The starting design is a nanobody that sits against a largely helical face of its target, a TerB family tellurite resistance protein from Flavobacteriaceae.

The target sequence is: MKNGRTQWTKTELEIYILLLCANADKVEREAEIDLIKSKVDQDVFDKVYRDFSEETQENCLEKIRENIANHQYSHRELERLRKEMNAIFFADEKYRPMEQNLEKILNNMLY

The nanobody starts as: EVQLVESGGGLVQAGDSLRLSCTASGRIGRMYAAAWFRQAPGKEREFVSVIGLARGTTDYADSVRGRFSISADSAKNTVYLQMNSLKPEDTAVYYCAVLVDDPDDPGGVLGVSIHWGQGTQVTVSS

Residues are numbered sequentially along each chain, with no antibody scheme. The binder's CDR3 lays Val109 and Leu110 against the target's helices, while its Asp101, Asp102 and Asp105 pair with the target's Lys39, Arg80 and Lys83. Several other binder residues gather around the target's Phe90 and Ala91, and CDR2 reaches toward its Glu30 and Asp34.

Every structure and effect here is computed, with nothing measured. Each mutant is built on, and compared with, the best design so far, which we'll call the reference.

Is D102T a predicted gain or loss for binding? Seemingly a loss. The binder's Asp102, in CDR3, forms a salt bridge with the target's Lys83, whereas neutral threonine finds no lasting partner. The binder's Asp105 lets go of Lys83 too, suggesting that the two aspartates hold this lysine together.

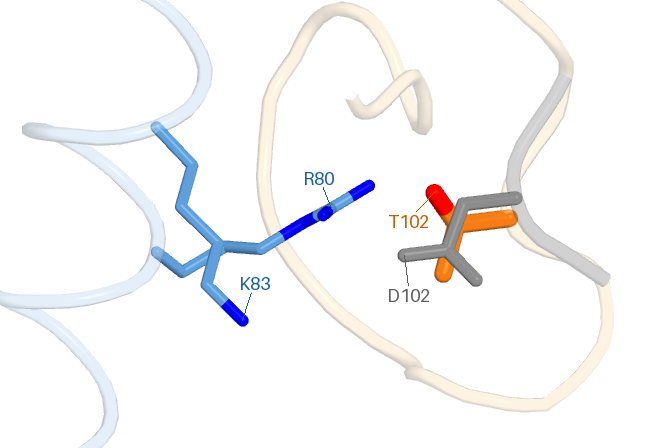
D102T near the target's Arg80 and Lys83, with the old side chain gray, the new one orange and target residues blue. Here and below, any dashes link polar atoms that lie close in one sampled model; the text counts only contacts that most of the models share.

Might A35G with V112T be expected to bind more poorly? No; binding should be similar. In CDR1, glycine lacks the methyl group that Ala35 rests on the target's Phe90, but the framework's Phe37 now meets that ring, perhaps compensating. Its Phe47 also reaches the target's Glu93. In CDR3, both valine and threonine at 112 only graze the target.

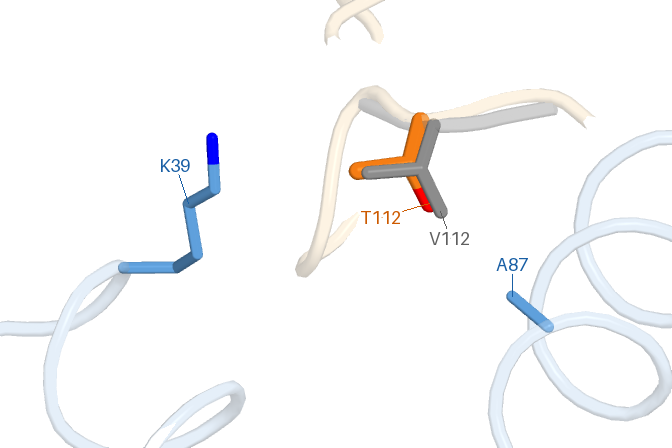
V112T with the target's Lys39 and Ala87.

Does R55N with L110W bind less well than the reference, as modelled? Yes, far less well, and no reliable pose emerges. In the reference, CDR2's Arg55 pairs with the target's Glu30 and Asp34, while Leu110 nestles among its Leu18, Leu35, Ile36, Glu84 and Ile88. Asparagine gives up the charge and tryptophan may overfill the pocket, so either could be responsible.

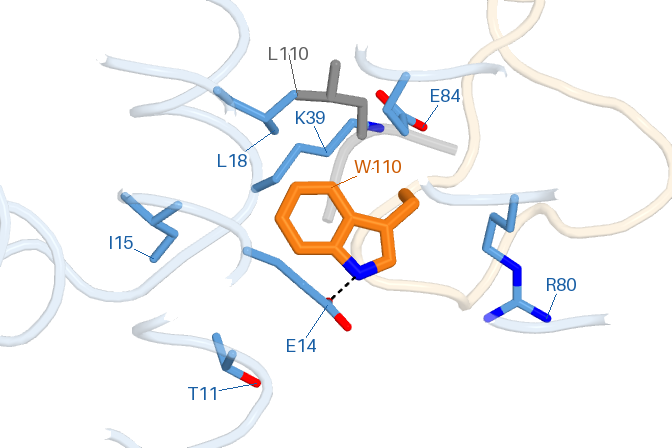
L110W among target residues including Ile15, Leu18, Lys39 and Glu84.

Do the predictions make V109Y with L110Q a gain or a loss? A large loss, again without a trustworthy pose. The binder's Val109 normally lies against the target's Glu14, Ile15 and Leu18. Tyrosine needs much more room there, and glutamine brings a polar amide to a mostly greasy site. Both are plausible costs, but this mutant cannot separate them.

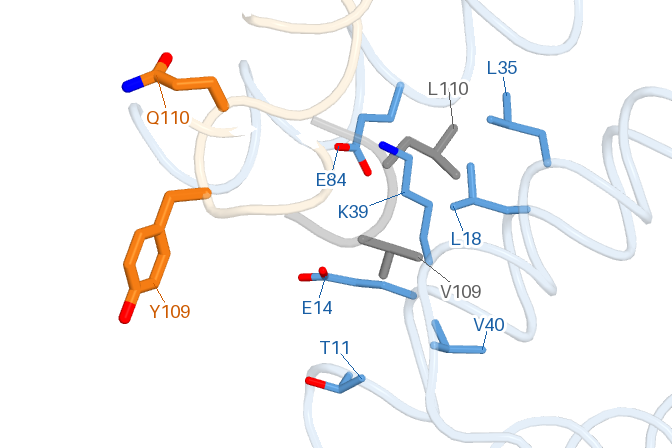
V109Y and L110Q laid onto the earlier design's pose, near the target's Glu14, Leu18, Leu35 and Glu84.

Should we expect poorer binding from G108I with L110F? Yes, much poorer, and the binder cannot be placed with confidence. Its Gly108 only brushes the target's Glu14, Arg80 and Glu84. A branched side chain there could restrict the bend of CDR3, while a rigid ring at 110 may not fit where leucine does.

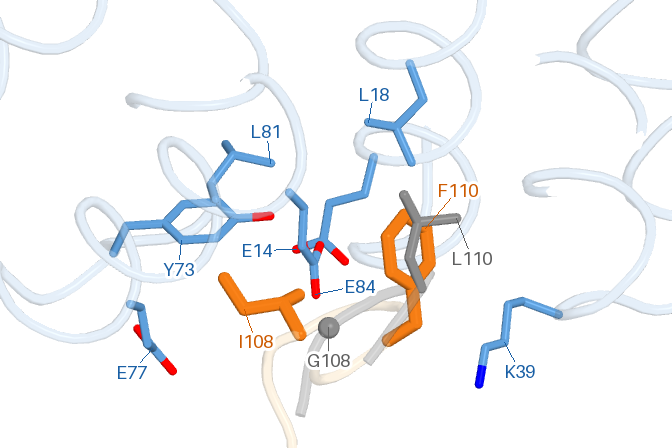
L110F and G108I with target residues including Glu14, Leu18, Lys39 and Glu84.

Is V98A with G111R predicted to bind less well than the reference? No, about as well. Binder position 98 skims the target's Phe90 with either side chain. Arginine at 111 brings a positive charge near the target's Lys39, but keeps the backbone hydrogen bond to its Glu84, which may be what counts here.

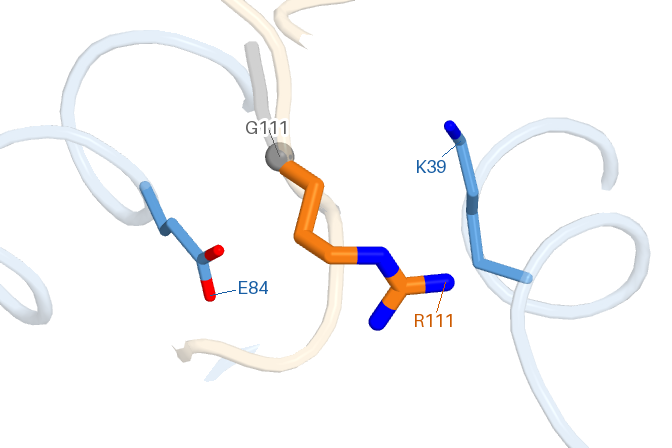
G111R beside the target's Lys39 and Glu84.

What about L110Y alone: a computed gain or loss? A large loss, with no dependable pose. This time the effect belongs to binder position 110. Leucine fills a hydrophobic hollow while its backbone hydrogen bonds to the target's Lys39 and Glu84. Given the tryptophan, glutamine and phenylalanine mutants too, the site likely needs both leucine's shape and its nonpolar character.

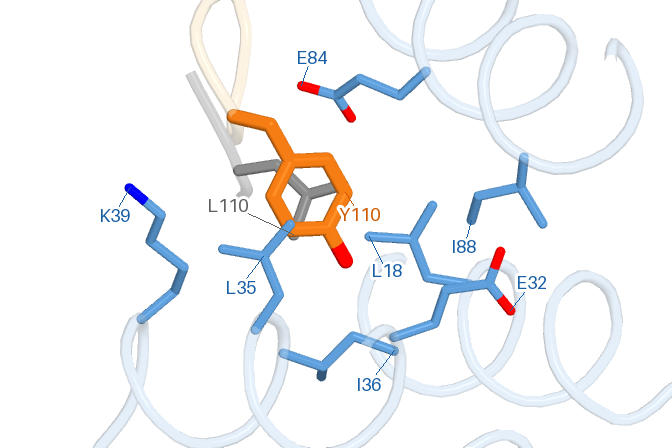
L110Y among target residues including Leu18, Leu35, Ile36 and Ile88.

Might A33T be expected to weaken binding? No; it should bind better, and this mutant becomes the reference. Alanine and threonine at this CDR1 position both lie against the target's Phe90. The larger threonine may fit the ring more snugly, though the unchanged contacts leave the cause open.

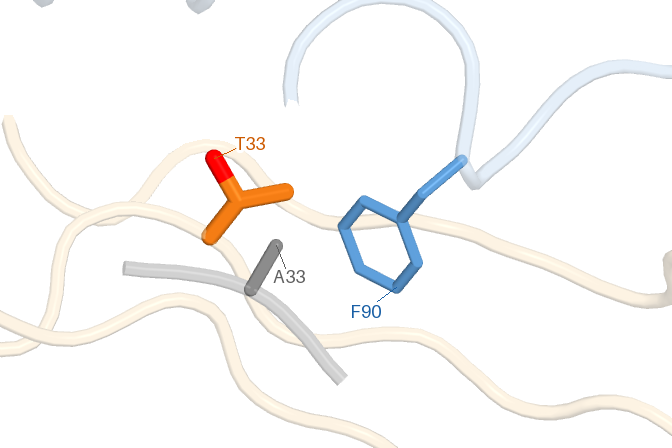
A33T next to the target's Phe90.

Does Y32H with V50K bind less well in the model than this new reference? No, it binds better, and both mutations are carried forward. In CDR1, histidine keeps tyrosine's contact with the target's Leu35 but gives up the packing and hydrogen bond with Lys39. In CDR2, lysine still leans on the target's Ala91, as valine does, and adds a hydrogen bond to that residue's backbone and a salt bridge with Glu32. A long, positive side chain suits this acidic edge, although the credit cannot be divided between the two mutations.

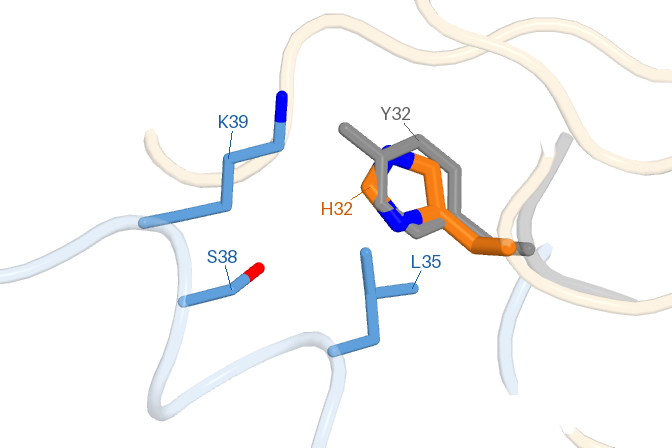
Y32H with the target's Leu35, Ser38 and Lys39.

Is G111N a gain or a loss, going by the prediction? Seemingly neither. Like glycine and arginine, asparagine at this CDR3 position keeps the backbone hydrogen bond to the target's Glu84. A contact made through the main chain apparently leaves some freedom in the side chain.

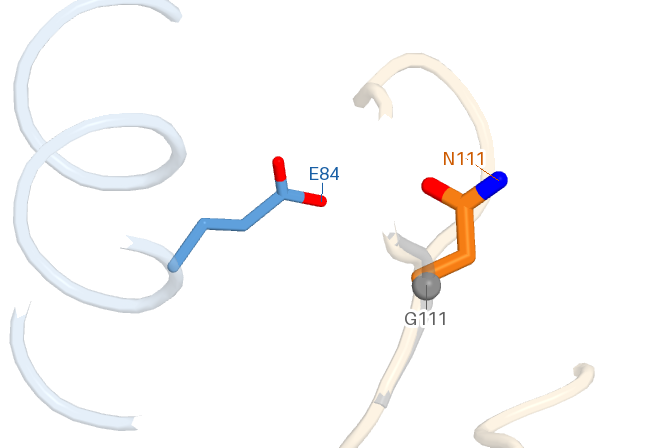
G111N beside the target's Glu84.

Would G107H with L110F be expected to bind more poorly? Yes, far more poorly. Histidine settles against the target's Arg80, which Gly107 hardly reaches. Phenylalanine touches all of leucine's pocket partners, but the backbone hydrogen bond from 110 to the target's Glu84 disappears. The binder's Val109 also leaves Ile15, and its Asp102 leaves Lys83. The ring may be nudging CDR3 out of position, though histidine could contribute.

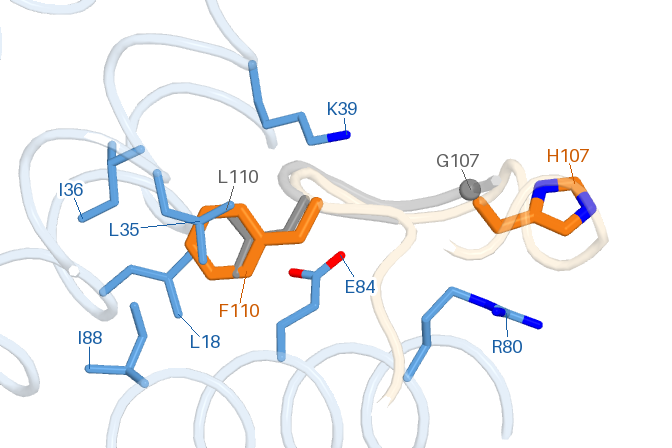
L110F and G107H with target residues including Leu18, Leu35, Arg80 and Glu84.

Does V109I fall below the reference in predicted binding? No, it does about as well. Isoleucine preserves valine's packing and its backbone hydrogen bond to the target's Glu84, and extends to Thr11. This CDR3 position seems to have room for another carbon without profiting from it.

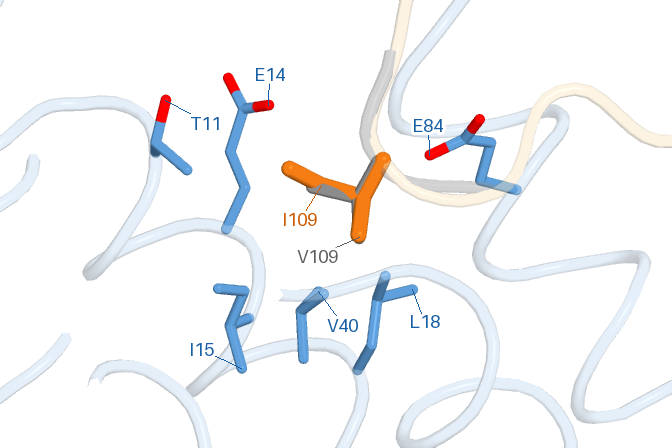
I109 from the V109I mutant, with target residues including Thr11, Glu14, Ile15 and Leu18.

Does G52R look like a gain or a loss in the model? A wash. In CDR2, arginine turns glycine's glancing contact with the target's Ala31 into real packing and forms a salt bridge with Glu32. However, the binder's Lys50 loses its own bridge to that glutamate, so one pairing probably just replaces another.

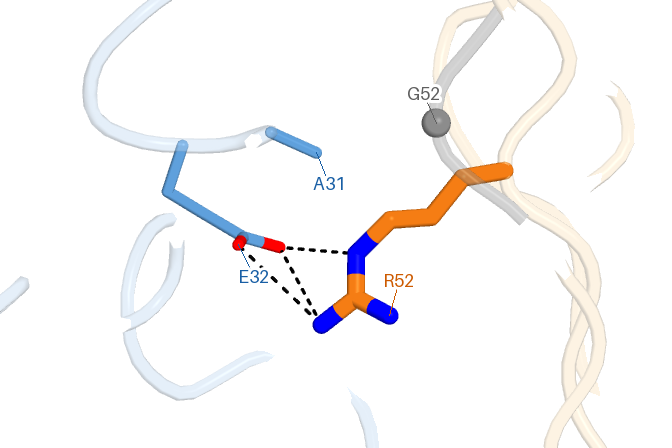
G52R with the target's Ala31 and Glu32.

Might R55P with D102L be expected to bind more poorly? Yes, poorer binding is expected. The binder's Arg55 pairs with the target's Glu30 and Asp34, and its Asp102 with Lys83; neither uncharged replacement holds on to anything. The binder's Asp105 also loses Lys83, and its Leu110 loses the backbone bond to Lys39. The lost charge pairs are a likely cause, though proline's share is unknown.

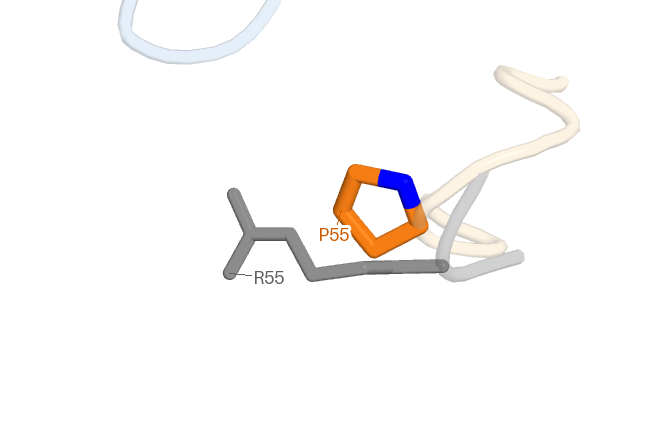
R55P with the old binder laid onto the new pose, where no target residue is near enough to draw.

Is K50V with V100F modelled as binding less well than the reference? Yes, less well. Returning to valine at 50 keeps the packing on the target's Ala91 but removes the backbone hydrogen bond and the Glu32 salt bridge. CDR3 position 100 makes no stable contact before or after. That points to the lysine's value, but the binder's Asp102 also loses Lys83, so phenylalanine may be acting indirectly.

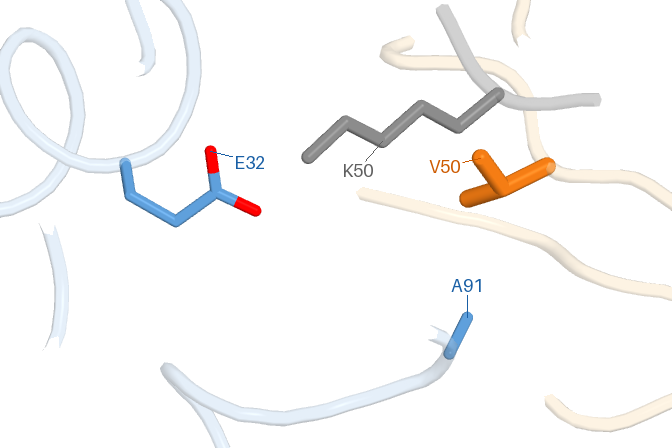
K50V with the target's Glu32 and Ala91.

Is D102E with I114V a predicted gain or loss? Seemingly a loss. Valine at 114, in CDR3, keeps isoleucine's contact with the target's Phe90 and also meets Ala87. Glutamate at 102 retains the negative charge, yet fails to pair with the target's Lys83, just like threonine and leucine. Aspartate's length may matter as well as its charge, although the second mutation clouds the comparison.

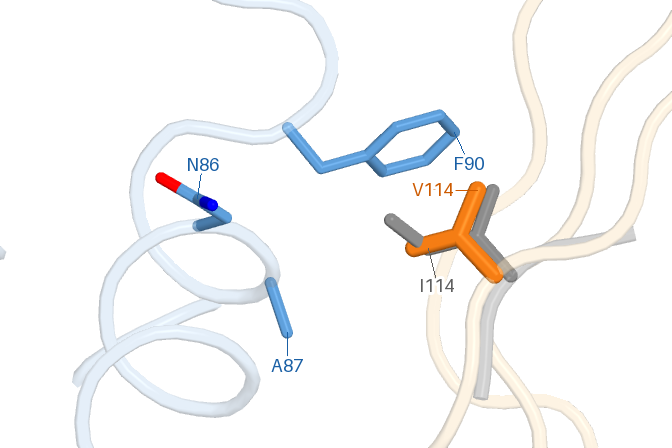
I114V with the target's Asn86, Ala87 and Phe90.

Should A97V be expected to bind more poorly? No; binding should be similar. At the base of CDR3, valine presses on the target's Phe90, which alanine only skims in the reference. The framework's Phe37 loses its contact with the same ring, so the extra bulk appears to trade one contact for another.

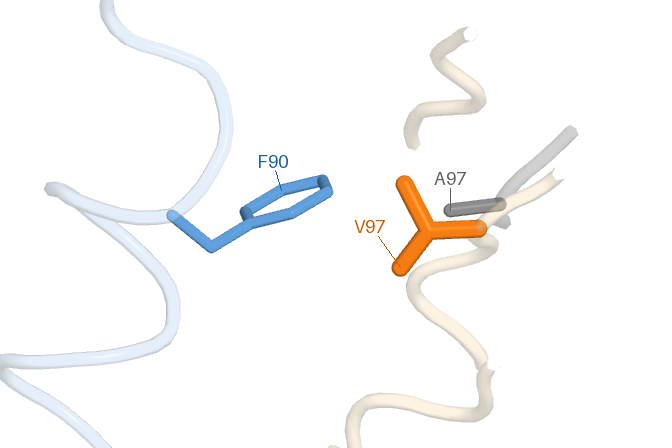
A97V next to the target's Phe90.

The best design overall carries A33T, Y32H and V50K. It is predicted to bind far better than the start, with moderate confidence in the modelled interface.

Its sequence is: EVQLVESGGGLVQAGDSLRLSCTASGRIGRMHTAAWFRQAPGKEREFVSKIGLARGTTDYADSVRGRFSISADSAKNTVYLQMNSLKPEDTAVYYCAVLVDDPDDPGGVLGVSIHWGQGTQVTVSS

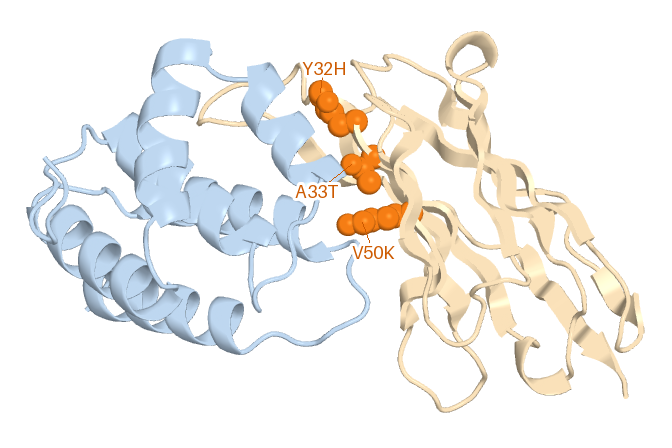
The final complex, with the target pale blue, the binder pale orange and the side chains that differ from the start as orange spheres.

For this target, the predictions favor leucine at binder position 110, seated among the target's Leu18, Leu35, Ile36 and Ile88. Beside it, they favor valine or isoleucine at 109, and a loop backbone that can hydrogen bond to the target's Lys39 and Glu84. Around the target's Phe90, they favor close packing, with threonine preferred to alanine at binder position 33.

The favored designs surround these patches with matching charges. The binder's Asp101, Asp102 and Asp105 face the target's Lys39, Arg80 and Lys83, while its Lys50 and Arg55 face Glu32, Glu30 and Asp34. Histidine at 32, adopted together with Lys50, rests on the target's Leu35.

The predictions argue against aromatic or polar replacements at 110, and against giving up aspartate at 102. Position 111 is more forgiving, and little is expected from a new contact that merely displaces an existing one, as at 52 and 97.